The target is a surface-adhesin protein E-like domain-containing protein from Cyanophyceae, and the sequence here may be one domain of it. The binder is a nanobody (VHH).

Target sequence: MRLRRLILASITTFFTTLPAAADQWVFVARDHNDIDYYVDPEFVERRHNTVWFWQMSVFPEPDEQGLLARKTYSAMICPLRAWRPVAIARFNVQGELITRTQLSNDEPLQFFTSGSVGEAIWKLVCQTEDFS

Starting nanobody: QVKLEESGGGLVQAGRSLRLSCAASEHLSSFDIVGWFRQAPGKERESVAVIQVFGGITSYADSVKGRFTISRDNAKKTLYLQMNSLKPEDTAVYYCAAFSYSEGDRFSWGQGTQVTVSS

The two are predicted to dock like this:
Amino acid sequence: MRLRRLILASITTFFTTLPAAADQWVFVARDHNDIDYYVDPEFVERRHNTVWFWQMSVFPEPDEQGLLARKTYSAMICPLRAWRPVAIARFNVQGELITRTQLSNDEPLQFFTSGSVGEAIWKLVCQTEDFS
Amino acid sequence: QVKLEESGGGLVQAGRSLRLSCAASEHLSSFDIVGWFRQAPGKERESVAVIQVFGGITSYADSVKGRFTISRDNAKKTLYLQMNSLKPEDTAVYYCAAFSYSEGDRFSWGQGTQVTVSS
Repeated sequence: MRLRRLILASITTFFTTLPAAADQWVFVARDHNDIDYYVDPEFVERRHNTVWFWQMSVFPEPDEQGLLARKTYSAMICPLRAWRPVAIARFNVQGELITRTQLSNDEPLQFFTSGSVGEAIWKLVCQTEDFS
Repeated sequence: QVKLEESGGGLVQAGRSLRLSCAASEHLSSFDIVGWFRQAPGKERESVAVIQVFGGITSYADSVKGRFTISRDNAKKTLYLQMNSLKPEDTAVYYCAAFSYSEGDRFSWGQGTQVTVSS
């Protein structure tokens, strides 16, 4: 319980202090729907086998609510090749926040396949193939 | 170091079932995540199914949803994978794995058990 509380508190602290500017985004990939994916390498936190980082999806066109970009604070468990979202923030064409959601620690882990955007992100943030 | 030992693999015809077991040297509740991975020749290791121990949440790869079921018996320190409706593409070495955020991010996996699915 204490370790989970410390992990949760650390994640919550990050979420409440989302940077408004000075983000440095590294382009990762564009998918077949023309969505661009980025990772912010400056805010990557590492604990041996787990990486917490910001990723961003930029859509080719705004949706009906004006959503153009989604920033996701994600936890990647590198040796499991698995990840979950921790927090999600949505932005319009002017860069204004539309919504912000803190996700529970019980958010299900997600996997990715070879050749996917998820694998490309994994290769970037995990930086190595050796997990033992 | 936790020891994980897989068993139950073998040669089986497509459409049939197998049940894999993984015996652990310590209680499964000492980990945050337990699960099954597989690796086919020339391919990357992929997660098949995991249990997030706190909360009992299960997650499956899309390729196995509806066919595979992960479960555990805490008293026996054993993790299971029930594999139904097997396909040739399920052919791989299957590994049991356990992960904990505590104590420097413990991660362990076993030696693997071969599953071969013939058409």

The site on the target has three parts: a polar turn from Arg47 to Thr50, a hydrophobic patch of Ile77, Pro79 and Leu80 with Arg81 and Arg84 nearby, and a loop from Asn105 to Phe111. The nanobody brings CDR3 to the turn and the patch, CDR2 to the loop, and CDR1 and framework residues across both patch and loop. Numbering is sequential along each chain and follows no antibody scheme.

Nothing here comes from the bench: the structures and the effects on binding are all computed. Each round mutates the best design so far, which I call the reference.

## Round 1: Ile33→Leu and Gly104→His

Ile33 in CDR1 rests against target Leu80 and Leu109, while Gly104 in CDR3 only grazes target His48. For the variant with Leu33 and His104, the interface is predicted to bind worse, so the starting design remains the reference.

Both new residues keep the old partners. Some packing is added elsewhere, but binder Ser47 and Ser59 lose their hydrogen bonds to the target backbone. Leucine branches further out than isoleucine and may shift how the nanobody sits, though this round cannot separate the two mutations.

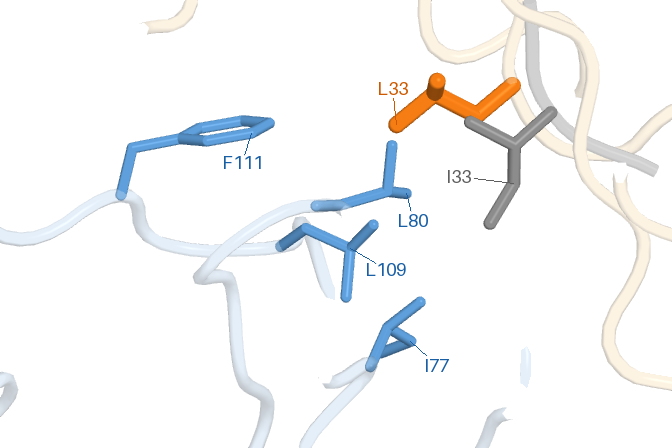
Ile33→Leu among target Ile77, Leu80, Leu109 and Phe111, with the old side chain gray, the new one orange and target residues blue. Each close-up shows one of several predicted models, with close polar atoms joined by dashes; a bond that most other predictions lack is treated as absent in the text.

## Round 2: Asp32→Glu and Ser102→Asn

Neither Asp32 in CDR1 nor Ser102 in CDR3 has a lasting contact with the target. The computed call for this pair is that binding is sharply down, and both are discarded.

The replacements find no steady partner either. Binder Ser47 and Ser59 again lose their bonds to the target backbone, which hints at an indirect effect on loop shape, but the contacts do not explain so large a drop.

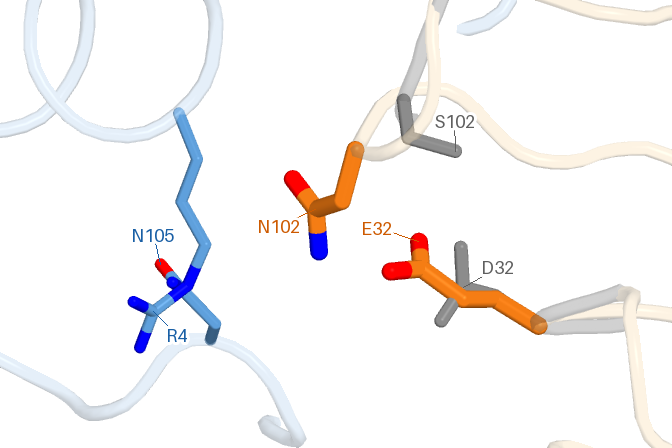
Ser102→Asn and Asp32→Glu, with the old binder laid onto the new pose and target Arg4 and Asn105 drawn.

## Round 3: Phe54→Asp and Asp105→Glu

Phe54 in CDR2 brushes target Asp106. Asp105 in CDR3 lies against target Arg47 and His48 and hydrogen-bonds with Asn49. If I had to sum up the prediction for this pair in a word, it would be better. The variant becomes the reference.

Glu105 hydrogen-bonds to the backbone of target His48, Asn49 and Thr50, and to the Thr50 side chain. Its extra methylene probably lets the carboxylate reach into the turn. Asp54 stays peripheral, and binder Glu44 no longer sits near the like charge of target Glu119. The contacts point toward Glu105, but neither mutation is tested alone.

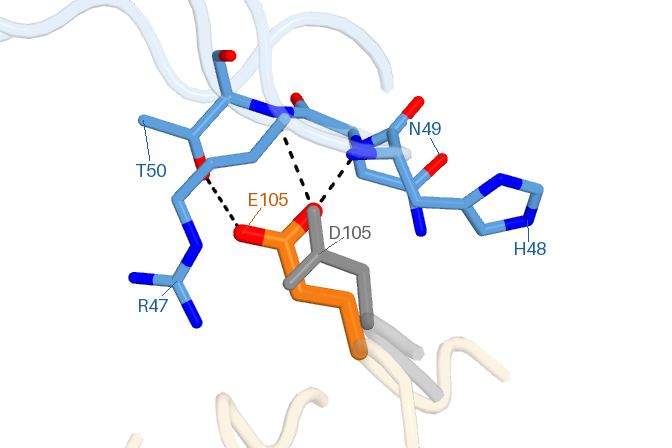
Asp105→Glu beside target Arg47, His48, Asn49 and Thr50.

## Round 4: Phe99→Thr

Phe99 in CDR3 spans target Asn49, Ile77 and Leu80. The Phe99→Thr mutation compromises predicted affinity, and phenylalanine stays.

Threonine hardly reaches those residues. Binder Phe37 also loses target Leu80, and Glu105 loses its bonds to the backbone of target Asn49 and Thr50. I infer that the ring fills the space between patch and turn and steadies its neighbours.

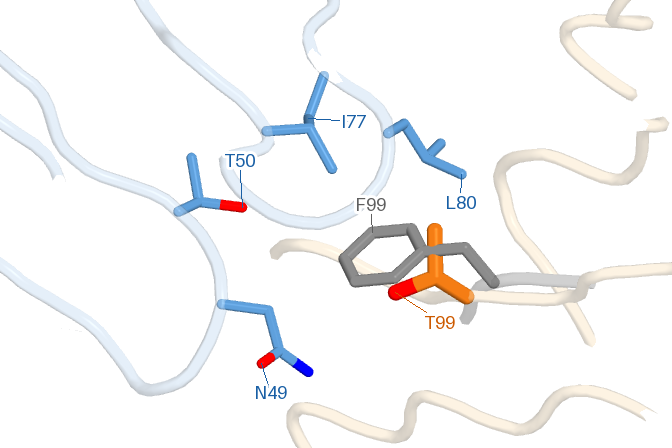
Phe99→Thr with target Asn49, Thr50, Ile77 and Leu80.

## Round 5: Ser59→Leu and Phe99→Leu

Ser59 in CDR2 hydrogen-bonds to the backbone of target Leu109, and Phe99 sits between patch and turn. In the double-leucine variant, the modelled bond with the target is far weaker than in the reference, which stands.

The nanobody cannot be placed reliably, so there are no new contacts to read. Losing the hydroxyl at 59 or the ring at 99 could each contribute.

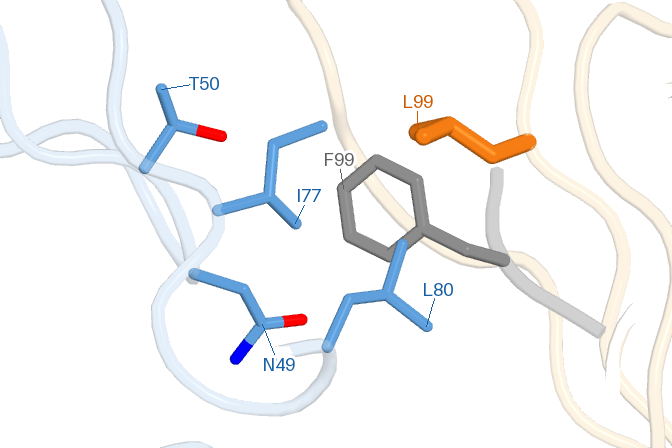
Phe99→Leu with target Asn49, Thr50, Ile77 and Leu80.

## Round 6: Ile33→Leu

Ile33, in contact with target Leu80 and Leu109, now changes alone. For this variant, the interface is predicted to bind far worse, and isoleucine is retained.

No dependable pose emerges. Since the two side chains are isomers, shape seems to matter here beyond hydrophobicity. That fits round 1, although it is unclear why the penalty there is smaller.

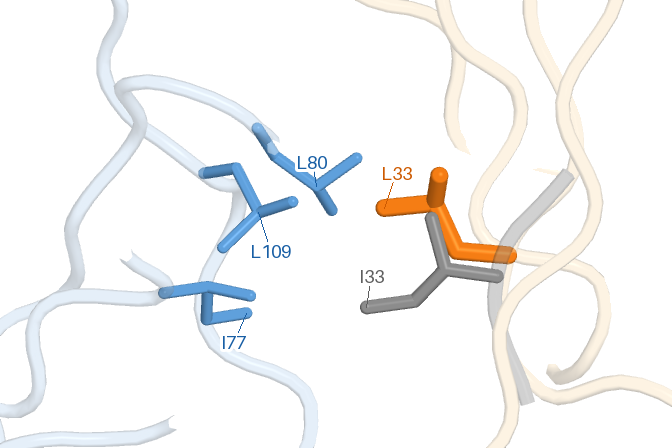
Ile33→Leu beside target Ile77, Leu80 and Leu109.

## Round 7: Ser59→Lys

Ser59 offers its hydroxyl to the backbone of target Leu109. The call for Ser59→Lys is that predicted binding is down, so the reference is unchanged.

Lysine still bonds to that backbone and also leans on target Phe111. However, binder Ser47 loses its bond to target Leu80, Ile57 its contact with target Asp106, and Glu105 its bond to the target His48 backbone. Making room for a long side chain probably disturbs the wider fit.

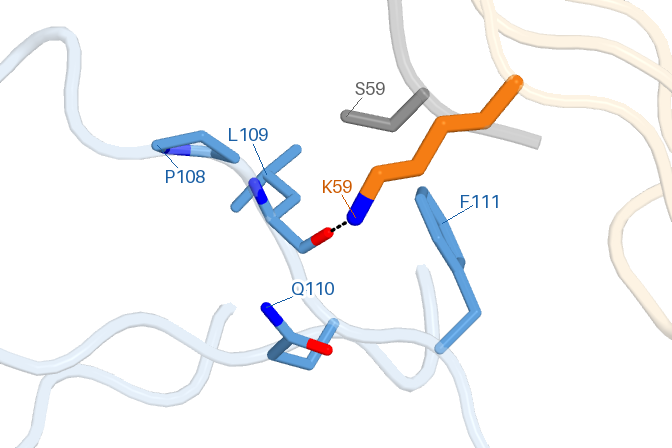
Ser59→Lys along target Pro108, Leu109, Gln110 and Phe111.

## Round 8: Phe107→Trp

Phe107 in CDR3 covers target Pro79 and Leu80. In a word, the prediction for Phe107→Trp is worse, and by a wide margin. It is not kept.

The pose is too uncertain to interpret. My guess is that the larger indole does not fit against this part of the patch.

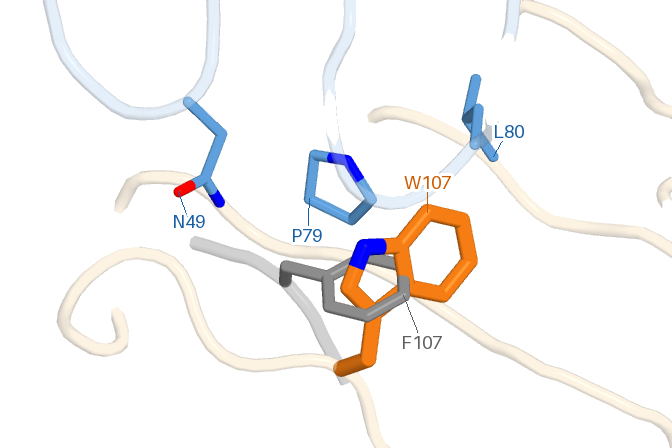
Phe107→Trp near target Asn49, Pro79 and Leu80.

## Round 9: Ile57→His and Tyr101→Glu

Ile57 in CDR2 lies on target Asp106 and Pro108, and Tyr101 in CDR3 on target Ile77. Together these mutations severely compromise predicted affinity, and neither is carried forward.

The new contacts look attractive: His57 keeps target Pro108 and bonds to the Asp106 backbone, while binder Glu101 and Glu44 form salt bridges with target Arg84 and Arg81, respectively. But position 101 gives up target Ile77, Glu44 nears target Glu119, and Glu105 loses its bond to the target Thr50 backbone. Exposed salt bridges often barely repay the cost of shedding water, so they may not make up for lost packing.

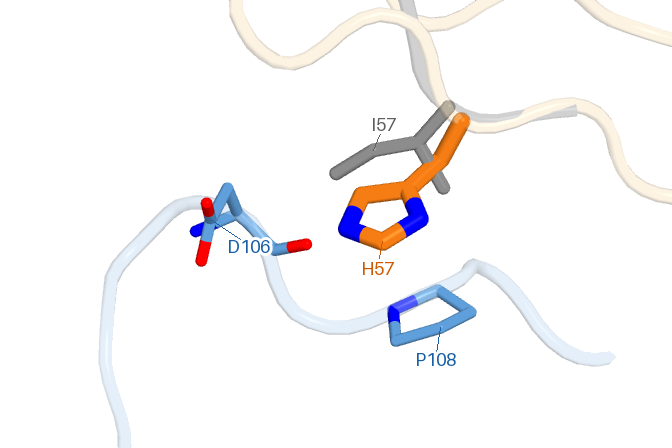
Ile57→His beside target Asp106 and Pro108.

## Round 10: Gln52→Lys and Phe99→Tyr

Gln52 in CDR2 hydrogen-bonds to the backbone of target Glu107 and Leu109, and Phe99 contacts target Asn49, Ile77 and Leu80. In this variant, binding is expected to be weaker than in the reference, so it is set aside.

Lys52 trades the bond to target Leu109 for one to the Asn105 backbone and puts a positive charge near target Arg84. Tyr99 keeps the patch but loses target Asn49, and binder Glu105 loses part of its hold on the turn. Charge repulsion and the added hydroxyl are both plausible causes.

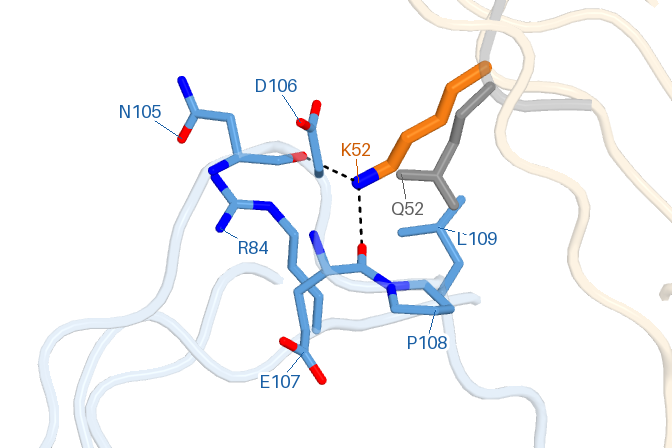
Gln52→Lys with target Arg84 and the loop from Asn105 to Leu109.

## Round 11: Glu103→Asp and Phe107→Leu

In CDR3, Glu103 has no regular partner, while Phe107 sits on target Pro79 and Leu80. For the variant with Asp103 and Leu107, the interface is predicted to bind better, making it the new reference.

Asp103 remains unengaged. Leu107 keeps target Pro79, and framework Trp109 takes over the contact with target Leu80. A smaller residue at 107 may let that tryptophan settle in, which would agree with round 8, though Asp103 could also contribute.

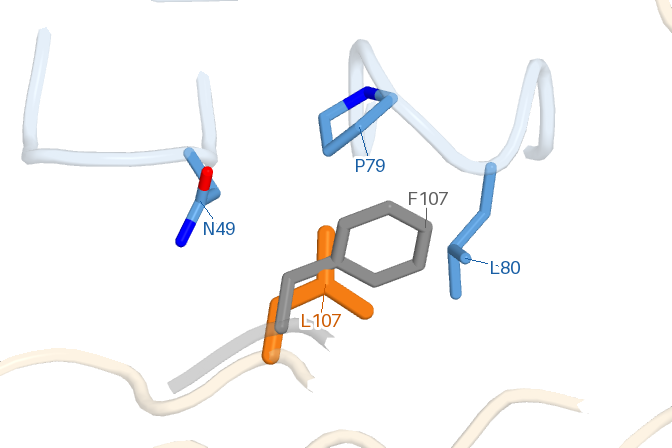
Phe107→Leu near target Asn49, Pro79 and Leu80.

## Round 12: Ser59→Met

In this reference, Ser59 touches target Phe111 as well as bonding to the Leu109 backbone. The computed call for Ser59→Met is that binding is far down, and serine stays.

Methionine keeps target Phe111 but loses the hydrogen bond, and binder Ser47 loses its bond to target Leu80. Taken with leucine and lysine, this suggests that the position needs both small size and a hydrogen-bonding group.

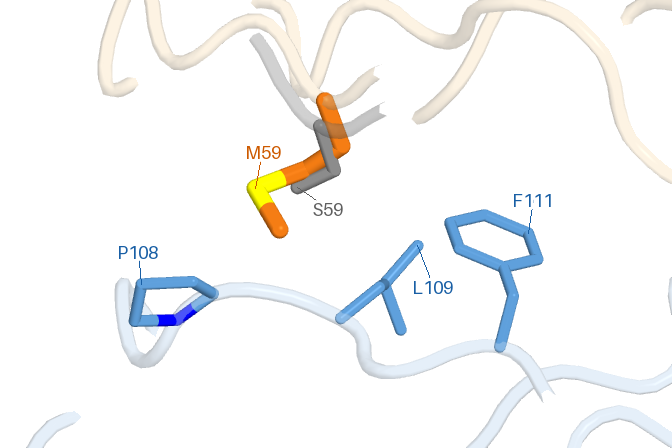
Ser59→Met beside target Pro108, Leu109 and Phe111.

## Round 13: Gln52→Ile

Gln52 bonds to the backbone of target Glu107 and Leu109 and nestles against Pro108 and Leu109. Summed up briefly, Gln52→Ile is predicted to be much worse, and it is dropped.

There is no trustworthy pose to inspect. An isoleucine side chain cannot hydrogen-bond, so it would probably leave the target loop's backbone without a partner.

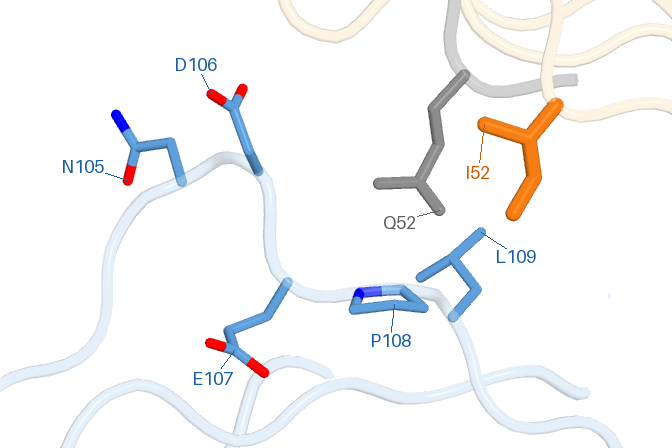
Gln52→Ile against the target loop from Asn105 to Leu109.

## Round 14: Ile57→Leu and Tyr101→Ser

Ile57 contacts target Asp106 and Pro108, while Tyr101 now only skims target Thr50 and Ile77. These mutations compromise modelled affinity, leaving the reference in place.

Leu57 holds target Pro108 but loses Asp106, and binder Gln52 slips off Pro108. Ser101 makes only a glancing contact with target Arg47. Thinner packing at either position could account for the result.

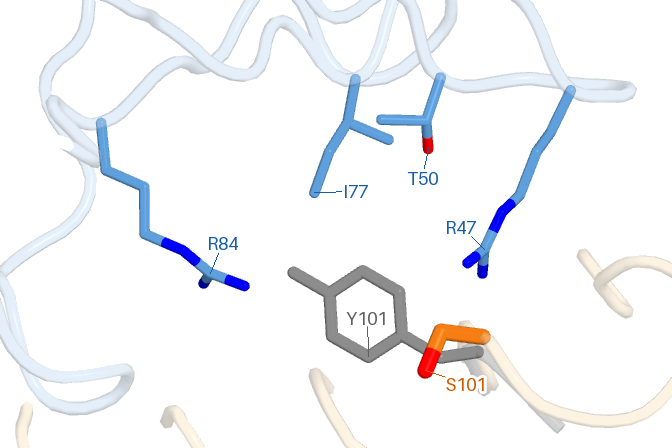
Tyr101→Ser with target Arg47, Thr50, Ile77 and Arg84.

## Round 15: Gly104→Asp

Gly104 in CDR3 is scarcely in touch with target His48. In the Gly104→Asp variant, the predicted bond with the target is stronger than in the reference, and the mutation is adopted.

Asp104 lies against target His48 and hydrogen-bonds to it through both side chain and backbone. Binder Tyr101 and Glu105 gain packing against target Thr50, while Phe99 and Glu105 give up theirs against target Asn49. This single mutation earns the credit, probably because a short carboxylate suits the imidazole. Histidine at this position in round 1 makes no such bonds.

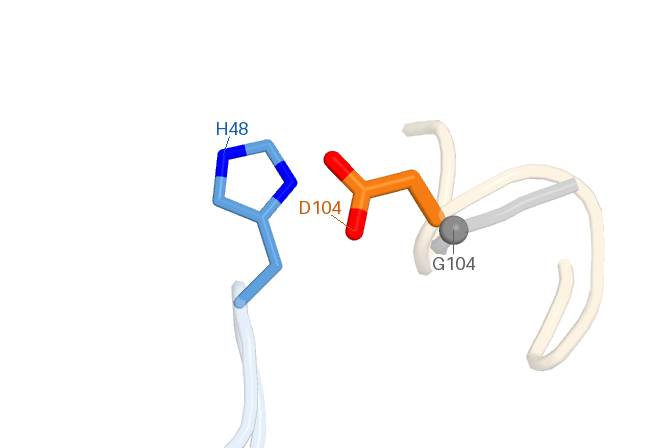
Gly104→Asp beside target His48.

## Round 16: Phe99→Leu and Tyr101→Met

Phe99 rests on target Ile77 and Leu80, and Tyr101 on target Thr50. For the variant with Leu99 and Met101, the interface is predicted to bind worse, so both aromatics stay.

Each replacement only brushes the former partners, although binder Glu105 gains some packing in the turn. Hydrophobic character alone apparently does not replace the reach and flat surface of the rings.

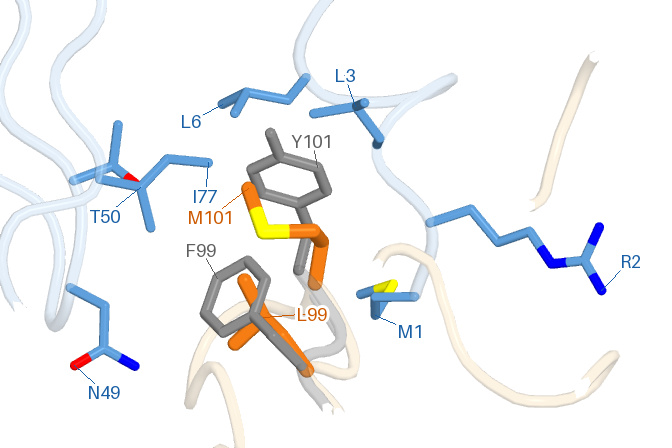
Tyr101→Met and Phe99→Leu, with the old binder laid onto the new pose and target residues including Asn49, Thr50 and Ile77.

## The final design and what the target wants

The best design is the one from round 15, predicted to bind far better than the start and with a confidently modelled interface. It carries Phe54→Asp, Glu103→Asp, Gly104→Asp, Asp105→Glu and Phe107→Leu.

Final nanobody: QVKLEESGGGLVQAGRSLRLSCAASEHLSSFDIVGWFRQAPGKERESVAVIQVDGGITSYADSVKGRFTISRDNAKKTLYLQMNSLKPEDTAVYYCAAFSYSDDERLSWGQGTQVTVSS

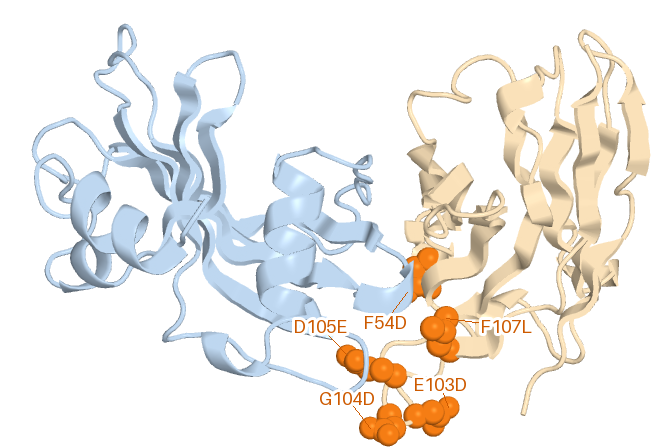
The whole final complex, with the target pale blue, the binder pale orange and side chains that differ from the start as orange spheres.

At the target's polar turn, the predictions favor acidic CDR3 residues that can hydrogen-bond: aspartate at 104 for target His48, and glutamate at 105 for the backbone from target His48 to Thr50. Of all the retained mutations, only Gly104→Asp is shown to help on its own.

Around the hydrophobic patch, they favor closely fitted shapes: isoleucine at binder position 33, phenylalanine at 99 and leucine at 107, with framework Phe37 and Trp109 covering target Leu80. Along the target loop, they favor binder Gln52 and a small Ser59 to bond with the backbone. Binder Ile57 and Tyr101 also look worth keeping, though they are only ever changed in pairs with other residues.

The predictions argue against leucine at binder position 33, longer side chains at 59, tryptophan at 107, a smaller residue at 99, and a hydrophobic or, less certainly, positive residue at 52. They also caution against judging a mutation by its own contacts. A new salt bridge does not ensure better predicted binding, and several poorer variants lose hydrogen bonds elsewhere, especially those from binder Ser47 and Glu105 to the target backbone.